# Tuning a minibinder against a bacterial TIM barrel protein

The target is a bacterial xylose isomerase-like TIM barrel domain-containing protein: MARDRFAFIRTLVELQDLLLNIGLANVGYVLDTFHWHCAEDSVEQILALDPASIASVDLNDARADLSRDAQIDGSRHLPLATGVIDLKSFLQALVQINYTGPIRAEPFNQALNDMDNEAALAATHKAMSAAFTLVR

The starting design is a 94-residue minibinder: SARVLYHLASLLEGADPDAPLLIRLARGPDPDDPSRPNRDYVVFSFRLGGVDLVIRVIDGIVRIRDADGRLLAEVPEEDAAAAIDEVVRREQRR

Backbone model:
Amino acid sequence: MARDRFAFIRTLVELQDLLLNIGLANVGYVLDTFHWHCAEDSVEQILALDPASIASVDLNDARADLSRDAQIDGSRHLPLATGVIDLKSFLQALVQINYTGPIRAEPFNQALNDMDNEAALAATHKAMSAAFTLVR
Amino acid sequence: SARVLYHLASLLEGADPDAPLLIRLARGPDPDDPSRPNRDYVVFSFRLGGVDLVIRVIDGIVRIRDADGRLLAEVPEEDAAAAIDEVVRREQRR
Repeated sequence: MARDRFAFIRTLVELQDLLLNIGLANVGYVLDTFHWHCAEDSVEQILALDPASIASVDLNDARADLSRDAQIDGSRHLPLATGVIDLKSFLQALVQINYTGPIRAEPFNQALNDMDNEAALAATHKAMSAAFTLVR
Repeated sequence: SARVLYHLASLLEGADPDAPLLIRLARGPDPDDPSRPNRDYVVFSFRLGGVDLVIRVIDGIVRIRDADGRLLAEVPEEDAAAAIDEVVRREQRR
């Protein structure tokens, strides 16, 4: 199981080196807490990244009723909703490397999609505010 | 997935600075076949010639979709460069 997973940081470092050699001015990668969690990545893997190469960060949470290997990419939660993903450690690592780029919610959640827009925005804002207090 | 990135780098030279190439490394069930075991895959999101495209590479298969999720091409990775070029030409004519 663990041997069949890519080391998220090792793959990003190789990608980072390739992007530097290519020389594209407007290229970056997306850090996603769902995939960081599912890949069993560590804080040290985040700490090794150059923050300038990170285009954006997606925050979410994973389903508590599913094991790590059974998580569904299109079925997630708002940050902190289930507590399955260690968001505090993830966000503390971003602070330590001085990441200052965009951070947004990617919950991919049917109940949220079924809300009217105003309620969905309020729920999302509340979840993101709570996530950011983890590192104040 | 390196072959696709190298080709996109060539196509995107001098591209729109307001529409960056976004790259996501992902682990999870195959989005096109959730019954399969978890896979590592790469997603490329970009704009070229006014066309928004998403390319997913899983198990050597390249799937090209528009921003609405419509499947535009599905080819082995060795054919990806030609498929990407044809999709871009075709979508630019629309």

The binder's first strand pairs with a target strand, with Leu21 and Ile23 making backbone hydrogen bonds to target Asn26, Gly28 and Val30. Binder Leu5, Ile23 and Leu25 cover a hydrophobic patch that includes target Leu12, Leu15, Leu18 and Leu19. Binder Arg24 forms salt bridges with target Asp32 and Asp58.

Every structure and outcome here is a computed view of the interface, not a laboratory measurement. Each mutant is built on, and compared with, the best design so far, called the current lead.

## Ala2→Val and Val42→Arg

This double mutation is predicted to boost affinity. Neither original residue has a steady target contact. On the first helix, Val2 now packs against target Phe6 and Ala7 and makes a backbone hydrogen bond to the latter. On the second strand, the long Arg42 reaches target Phe8 and Ile9 and hydrogen-bonds to the target backbone at Ile9 and Arg10. Either swap could be responsible, and both carry forward.

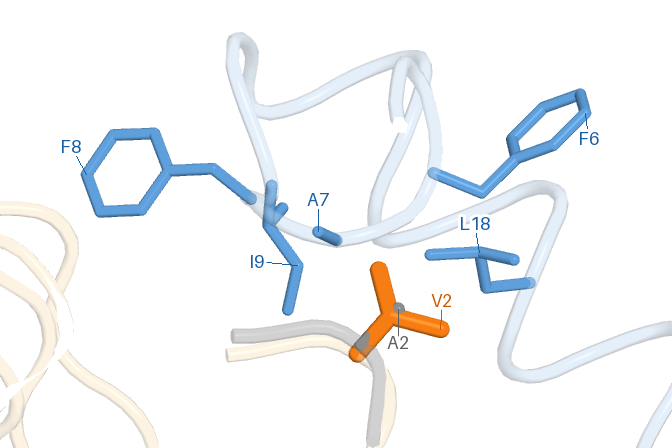
Ala2→Val near target Phe6 and Ala7, with the old side chain gray, the new one orange and target residues blue. The close-ups each come from a single predicted structure, whose polar contacts are dashed; a bond that most other predictions lack is treated as absent in the text.

## Leu22→Phe and Val57→Tyr

The predicted binding outlook is strongly negative. In the pairing strand, Phe22 trades leucine's contact with target Val30 for target Gly28 and Ala55. On the third strand, Tyr57 loses valine's faint contact with target Phe8. One or both rings may fit poorly, and the current lead stands.

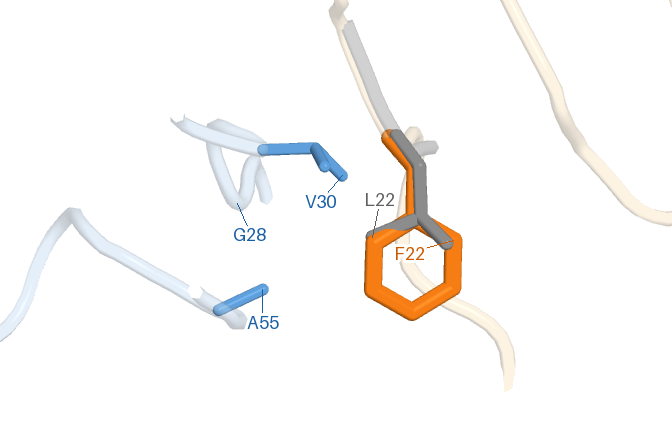
Leu22→Phe beside target Gly28, Val30 and Ala55.

## Arg27→Lys and Pro29→Ala

These swaps appear to improve modelled binding. Lys27 keeps arginine's contacts with target His35, Cys38 and Ala39. In the following loop, Ala29 exchanges proline's packing against target Ile72 and Asp73 for a backbone hydrogen bond with target Gln71. Removing proline frees a backbone NH and loosens the loop, which may help, though neither swap is tested alone. Both join the current lead.

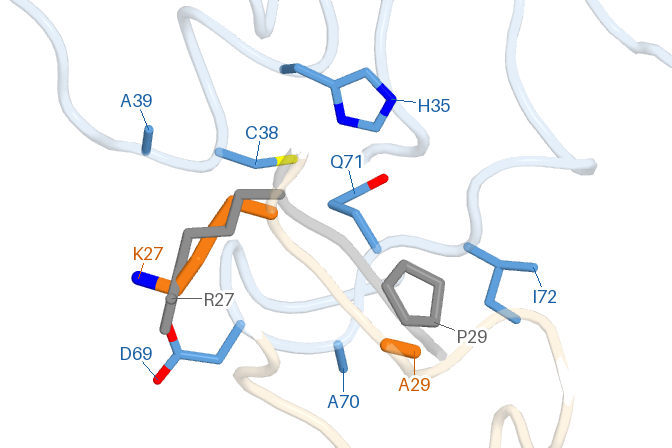
Arg27→Lys and Pro29→Ala with target His35, Cys38 and Gln71.

## Ile23→Val and Leu25→Val

This mutant is predicted to engage the target far less strongly than the current lead. Val23 keeps its strand pairing and its contact with target Leu15, but loses target Leu19 and Tyr29. Val25 meets target Phe8 and Tyr29 instead of Ile9, Thr11, Leu12 and Leu15. The shorter side chains probably underfill the hydrophobic patch, and neither is kept.

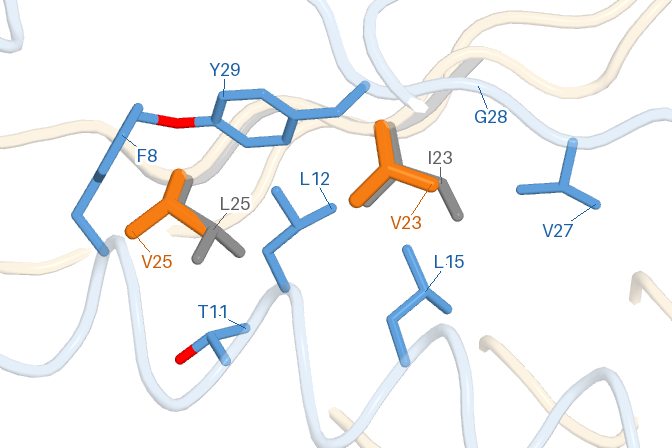
Ile23→Val and Leu25→Val among target Phe8, Leu12, Leu15 and Tyr29.

## Ile23→Val and Asn38→Phe

The pair is expected to compromise affinity severely. Val23 again loses target Leu19 and Tyr29. Loop residue Phe38 rests against target Cys38 and Asp69 but lacks asparagine's backbone hydrogen bond to Asp69, while neighboring Pro37 loses its packing. The ring may displace the loop, and both swaps are dropped.

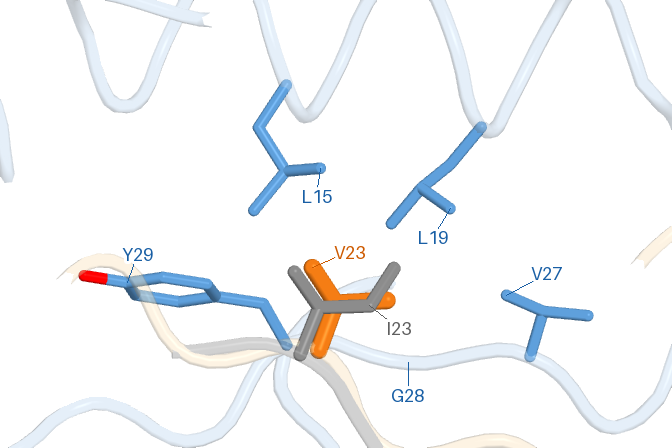
Ile23→Val with target Leu15, Leu19 and Tyr29.

## Ser1→Met and Gly28→Trp

The computed outlook for binding is strongly negative. Met1 gives up serine's hydrogen bonds to the backbone of target Ala7 and Ile9, and only grazes target Leu15. Trp28 adds packing against target His35 and Asp73 where glycine made little contact. The lost bonds or the added bulk could be responsible, and the current lead stays.

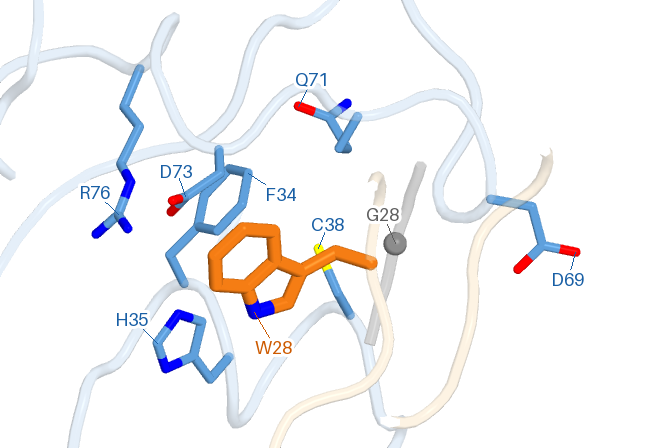
Gly28→Trp near target His35, Gln71 and Asp73.

## Leu12→Val and Leu25→Tyr

These swaps appear to impair predicted binding greatly. Binder Val12 loses only a marginal contact with target Leu24. Tyr25, however, forfeits leucine's packing against target Ile9, Thr11, Leu12 and Leu15, and merely brushes target Tyr29 and His35. Its large, polar-tipped ring probably does not suit that patch. Neither swap is kept.

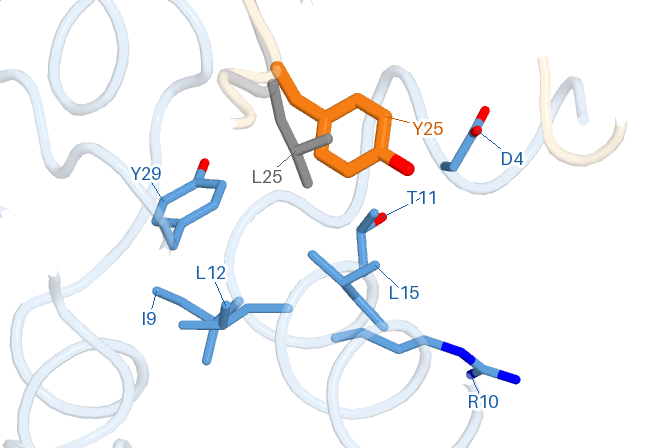
Leu25→Tyr with target Ile9, Thr11, Leu12 and Leu15.

## Ala26→Gln and Asn38→Arg

In the prediction, this mutant engages the target less strongly than the current lead. Gln26 adds a hydrogen bond to target His35, which alanine only rests against. Arg38 gains a salt bridge with target Asp69 and a hydrogen bond to target Cys38. Yet the backbone bonds from binder positions 38 and 29 to target Asp69 and Gln71 disappear, perhaps outweighing those gains. The pair is set aside.

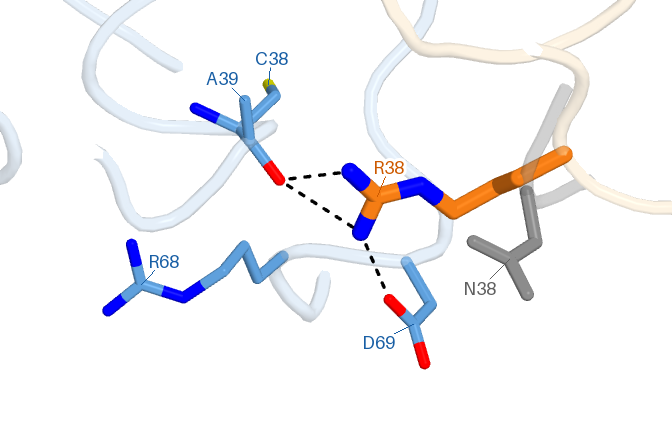
Asn38→Arg beside target Cys38 and Asp69.

## Ile23→Val

Alone, this mutation is predicted to leave affinity about the same. Val23 loses target Leu19 but retains target Leu15, Tyr29 and the strand pairing. This suggests that Leu25→Val and Asn38→Phe drive the earlier losses, by themselves or in combination with Val23. The current lead keeps Ile23.

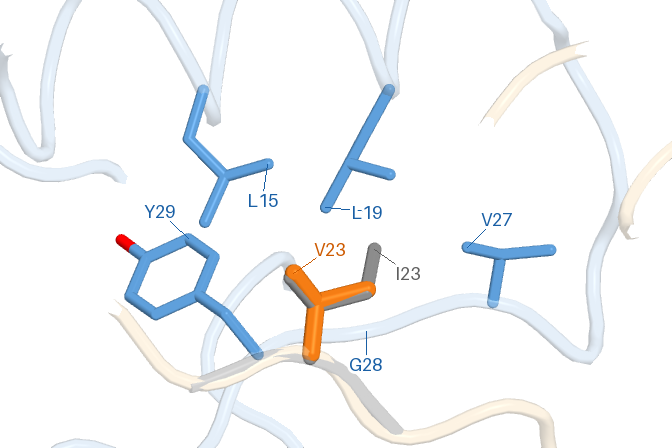
Ile23→Val near target Leu15, Leu19 and Tyr29.

## Leu5→Thr

The binding outlook is computed to be strongly negative. Leu5 projects from the first helix onto target Leu18, Leu19 and Ile22. The mutant cannot be placed reliably on the target, so its contacts are unknown, but small, polar threonine plausibly removes a hydrophobic anchor. Leucine stays.

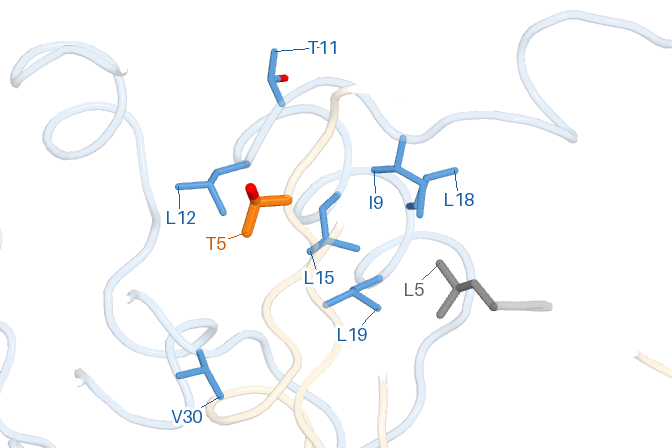
Leu5→Thr laid onto the earlier design's pose, near target Leu15, Leu18 and Leu19.

## Glu77→Trp

This swap appears to impair modelled binding severely. Glu77, on the second helix, only skims target Ala7, and the tryptophan mutant has no dependable bound structure. The contacts do not explain so large a loss. Glutamate is retained.

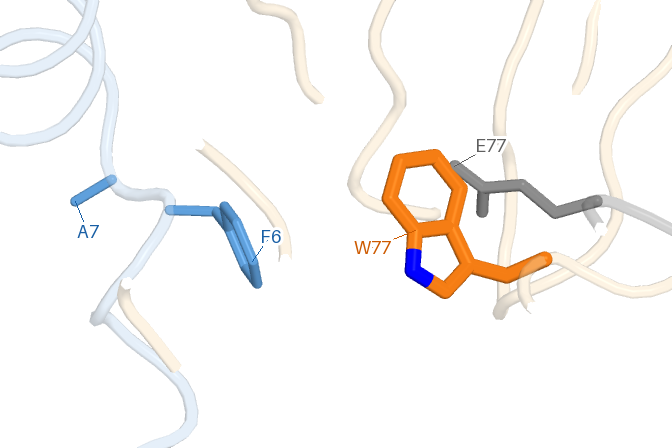
Glu77→Trp near target Phe6 and Ala7.

## Arg24→Pro and Lys27→Gln

This mutant is expected to bind far less strongly than the current lead. Arg24 contacts target Val30 and Asp58, and Lys27 contacts target His35, Cys38 and Ala39, but the placement of their replacements is uncertain. Proline may distort the pairing strand, although its effect cannot be separated from glutamine's. Neither carries forward.

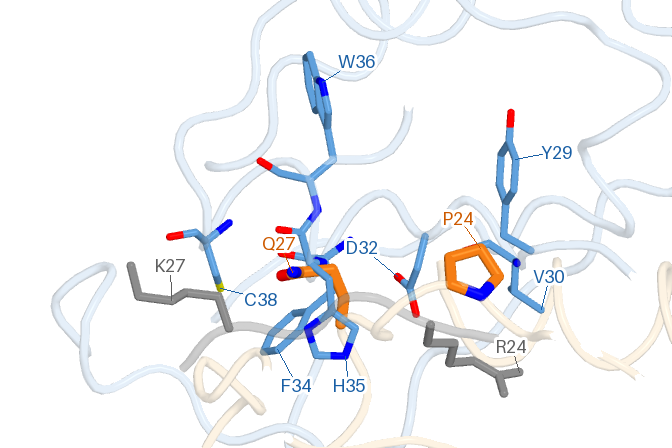
Arg24→Pro and Lys27→Gln laid onto the earlier design's pose, near target Val30, His35 and Cys38.

## Pro20→His

This mutation is predicted to boost affinity greatly. At the start of the pairing strand, histidine lies against target Asn26, just as proline does. The differences arise elsewhere: binder Tyr6 reaches target Leu18, binder Glu13 reaches target Leu24, and the backbone bond to target Asn26 passes from binder Pro17 to Ala19. Relieving proline's constraint may let the adjoining loop and helix settle better. This mutant becomes the current lead.

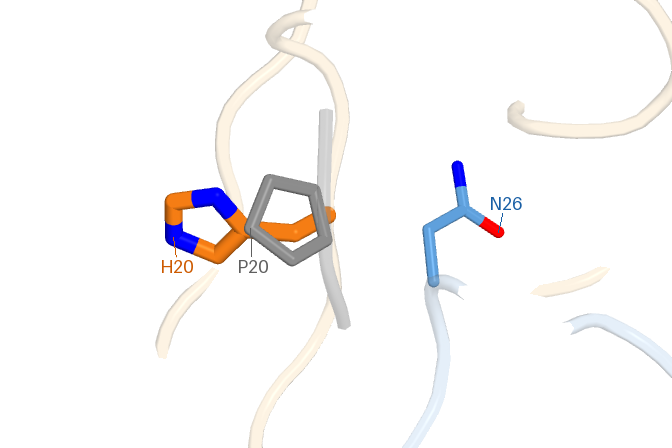
Pro20→His beside target Asn26.

## Arg24→Asn and Asn38→Ser

The predicted outlook for binding is negative. Asn24 still touches target Val30 but, being neutral, cannot keep the salt bridge to target Asp58. Ser38 stays against target Asp69 without the backbone hydrogen bond. Either loss could matter, and the current lead stands.

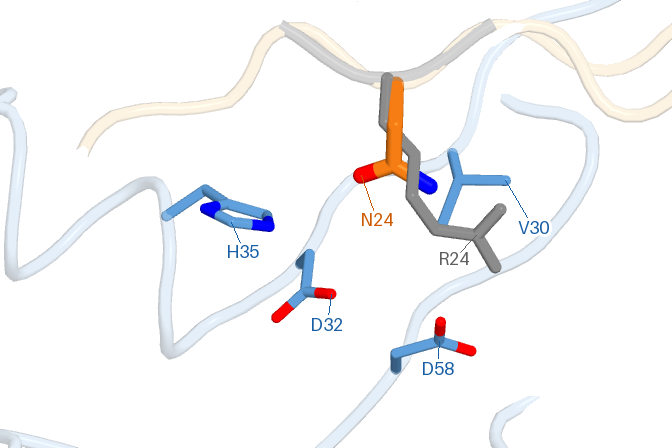
Arg24→Asn with target Val30, Asp32 and Asp58.

## His20→Glu and Leu22→Ser

These swaps appear to weaken computed binding. Packing fades to glancing contact both between Glu20 and target Asn26 and between Ser22 and target Gly28 and Val30. The contacts of binder Tyr6 and Glu13 also vanish, suggesting a looser fit. Neither swap is adopted.

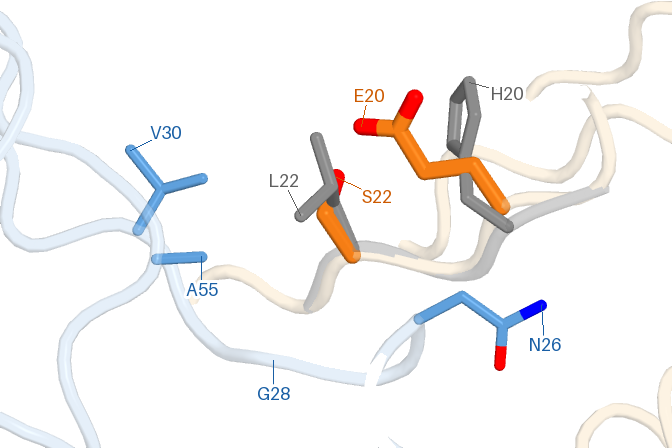
His20→Glu and Leu22→Ser near target Asn26, Gly28 and Val30.

## Val2→Met and Tyr41→Glu

As modelled, this mutant engages the target far less strongly than the current lead. Met2 meets target Leu18 instead of Phe6, while binder Leu5 loses target Ile9 and Leu19. Glu41 drops tyrosine's light contacts with target His35 and Asp73. Methionine may shift the helix, or glutamate may repel that aspartate. Both swaps are discarded.

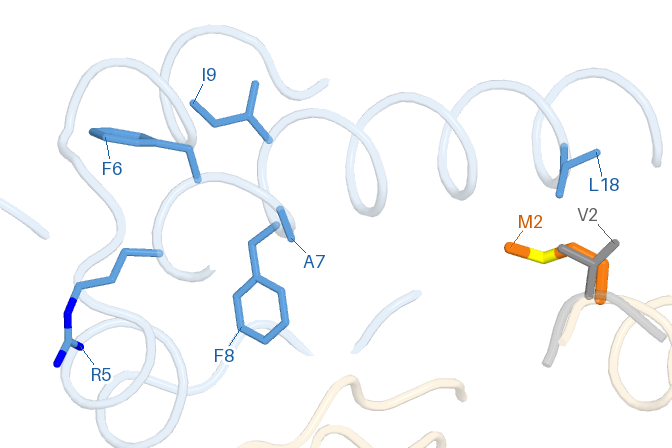
Val2→Met near target Phe6, Ile9 and Leu18.

## The resulting design

The best design combines Ala2→Val, Pro20→His, Arg27→Lys, Pro29→Ala and Val42→Arg: SVRVLYHLASLLEGADPDAHLLIRLAKGADPDDPSRPNRDYRVFSFRLGGVDLVIRVIDGIVRIRDADGRLLAEVPEEDAAAAIDEVVRREQRR

It is predicted to bind far better than the starting design, and its interface is modelled with confidence.

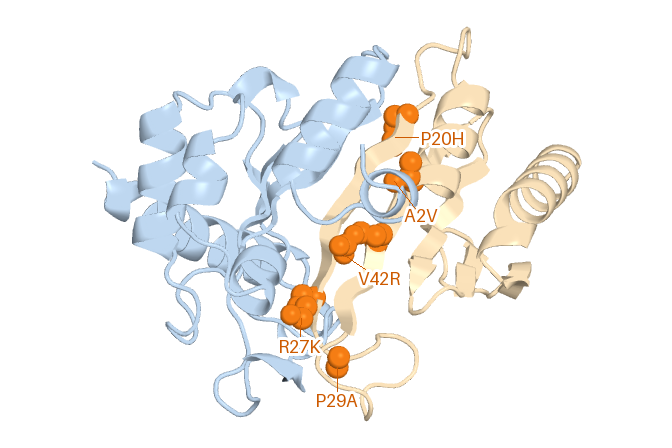
The whole final complex, with the target pale blue, the binder pale orange and side chains that differ from the start as orange spheres.

## What this target wants from a binder

The predictions favor an unbroken binder strand paired with target Asn26, Gly28 and Val30, flanked by aliphatic side chains on the target's leucine-rich patch. That means leucine at binder positions 5 and 25, isoleucine or valine at 23, and probably leucine at 22, against target Val30. Histidine is strongly preferred to proline at position 20.

Paired swaps give more tentative support to binder Val2 and Arg42 around target Phe6 to Ile9, and to binder Arg24 opposite target Asp58. They likewise support binder Lys27 against target Cys38 and Ala39, with binder Ala29 and Asn38 bonding to the backbone of target Gln71 and Asp69.

The predictions disfavor threonine at binder position 5 and tryptophan at 77. Less certainly, they disfavor proline at 24, valine or tyrosine at 25, and aromatic bulk at 22, 28 or 38. New side-chain contacts seem a poor trade when they cost backbone hydrogen bonds or hydrophobic packing.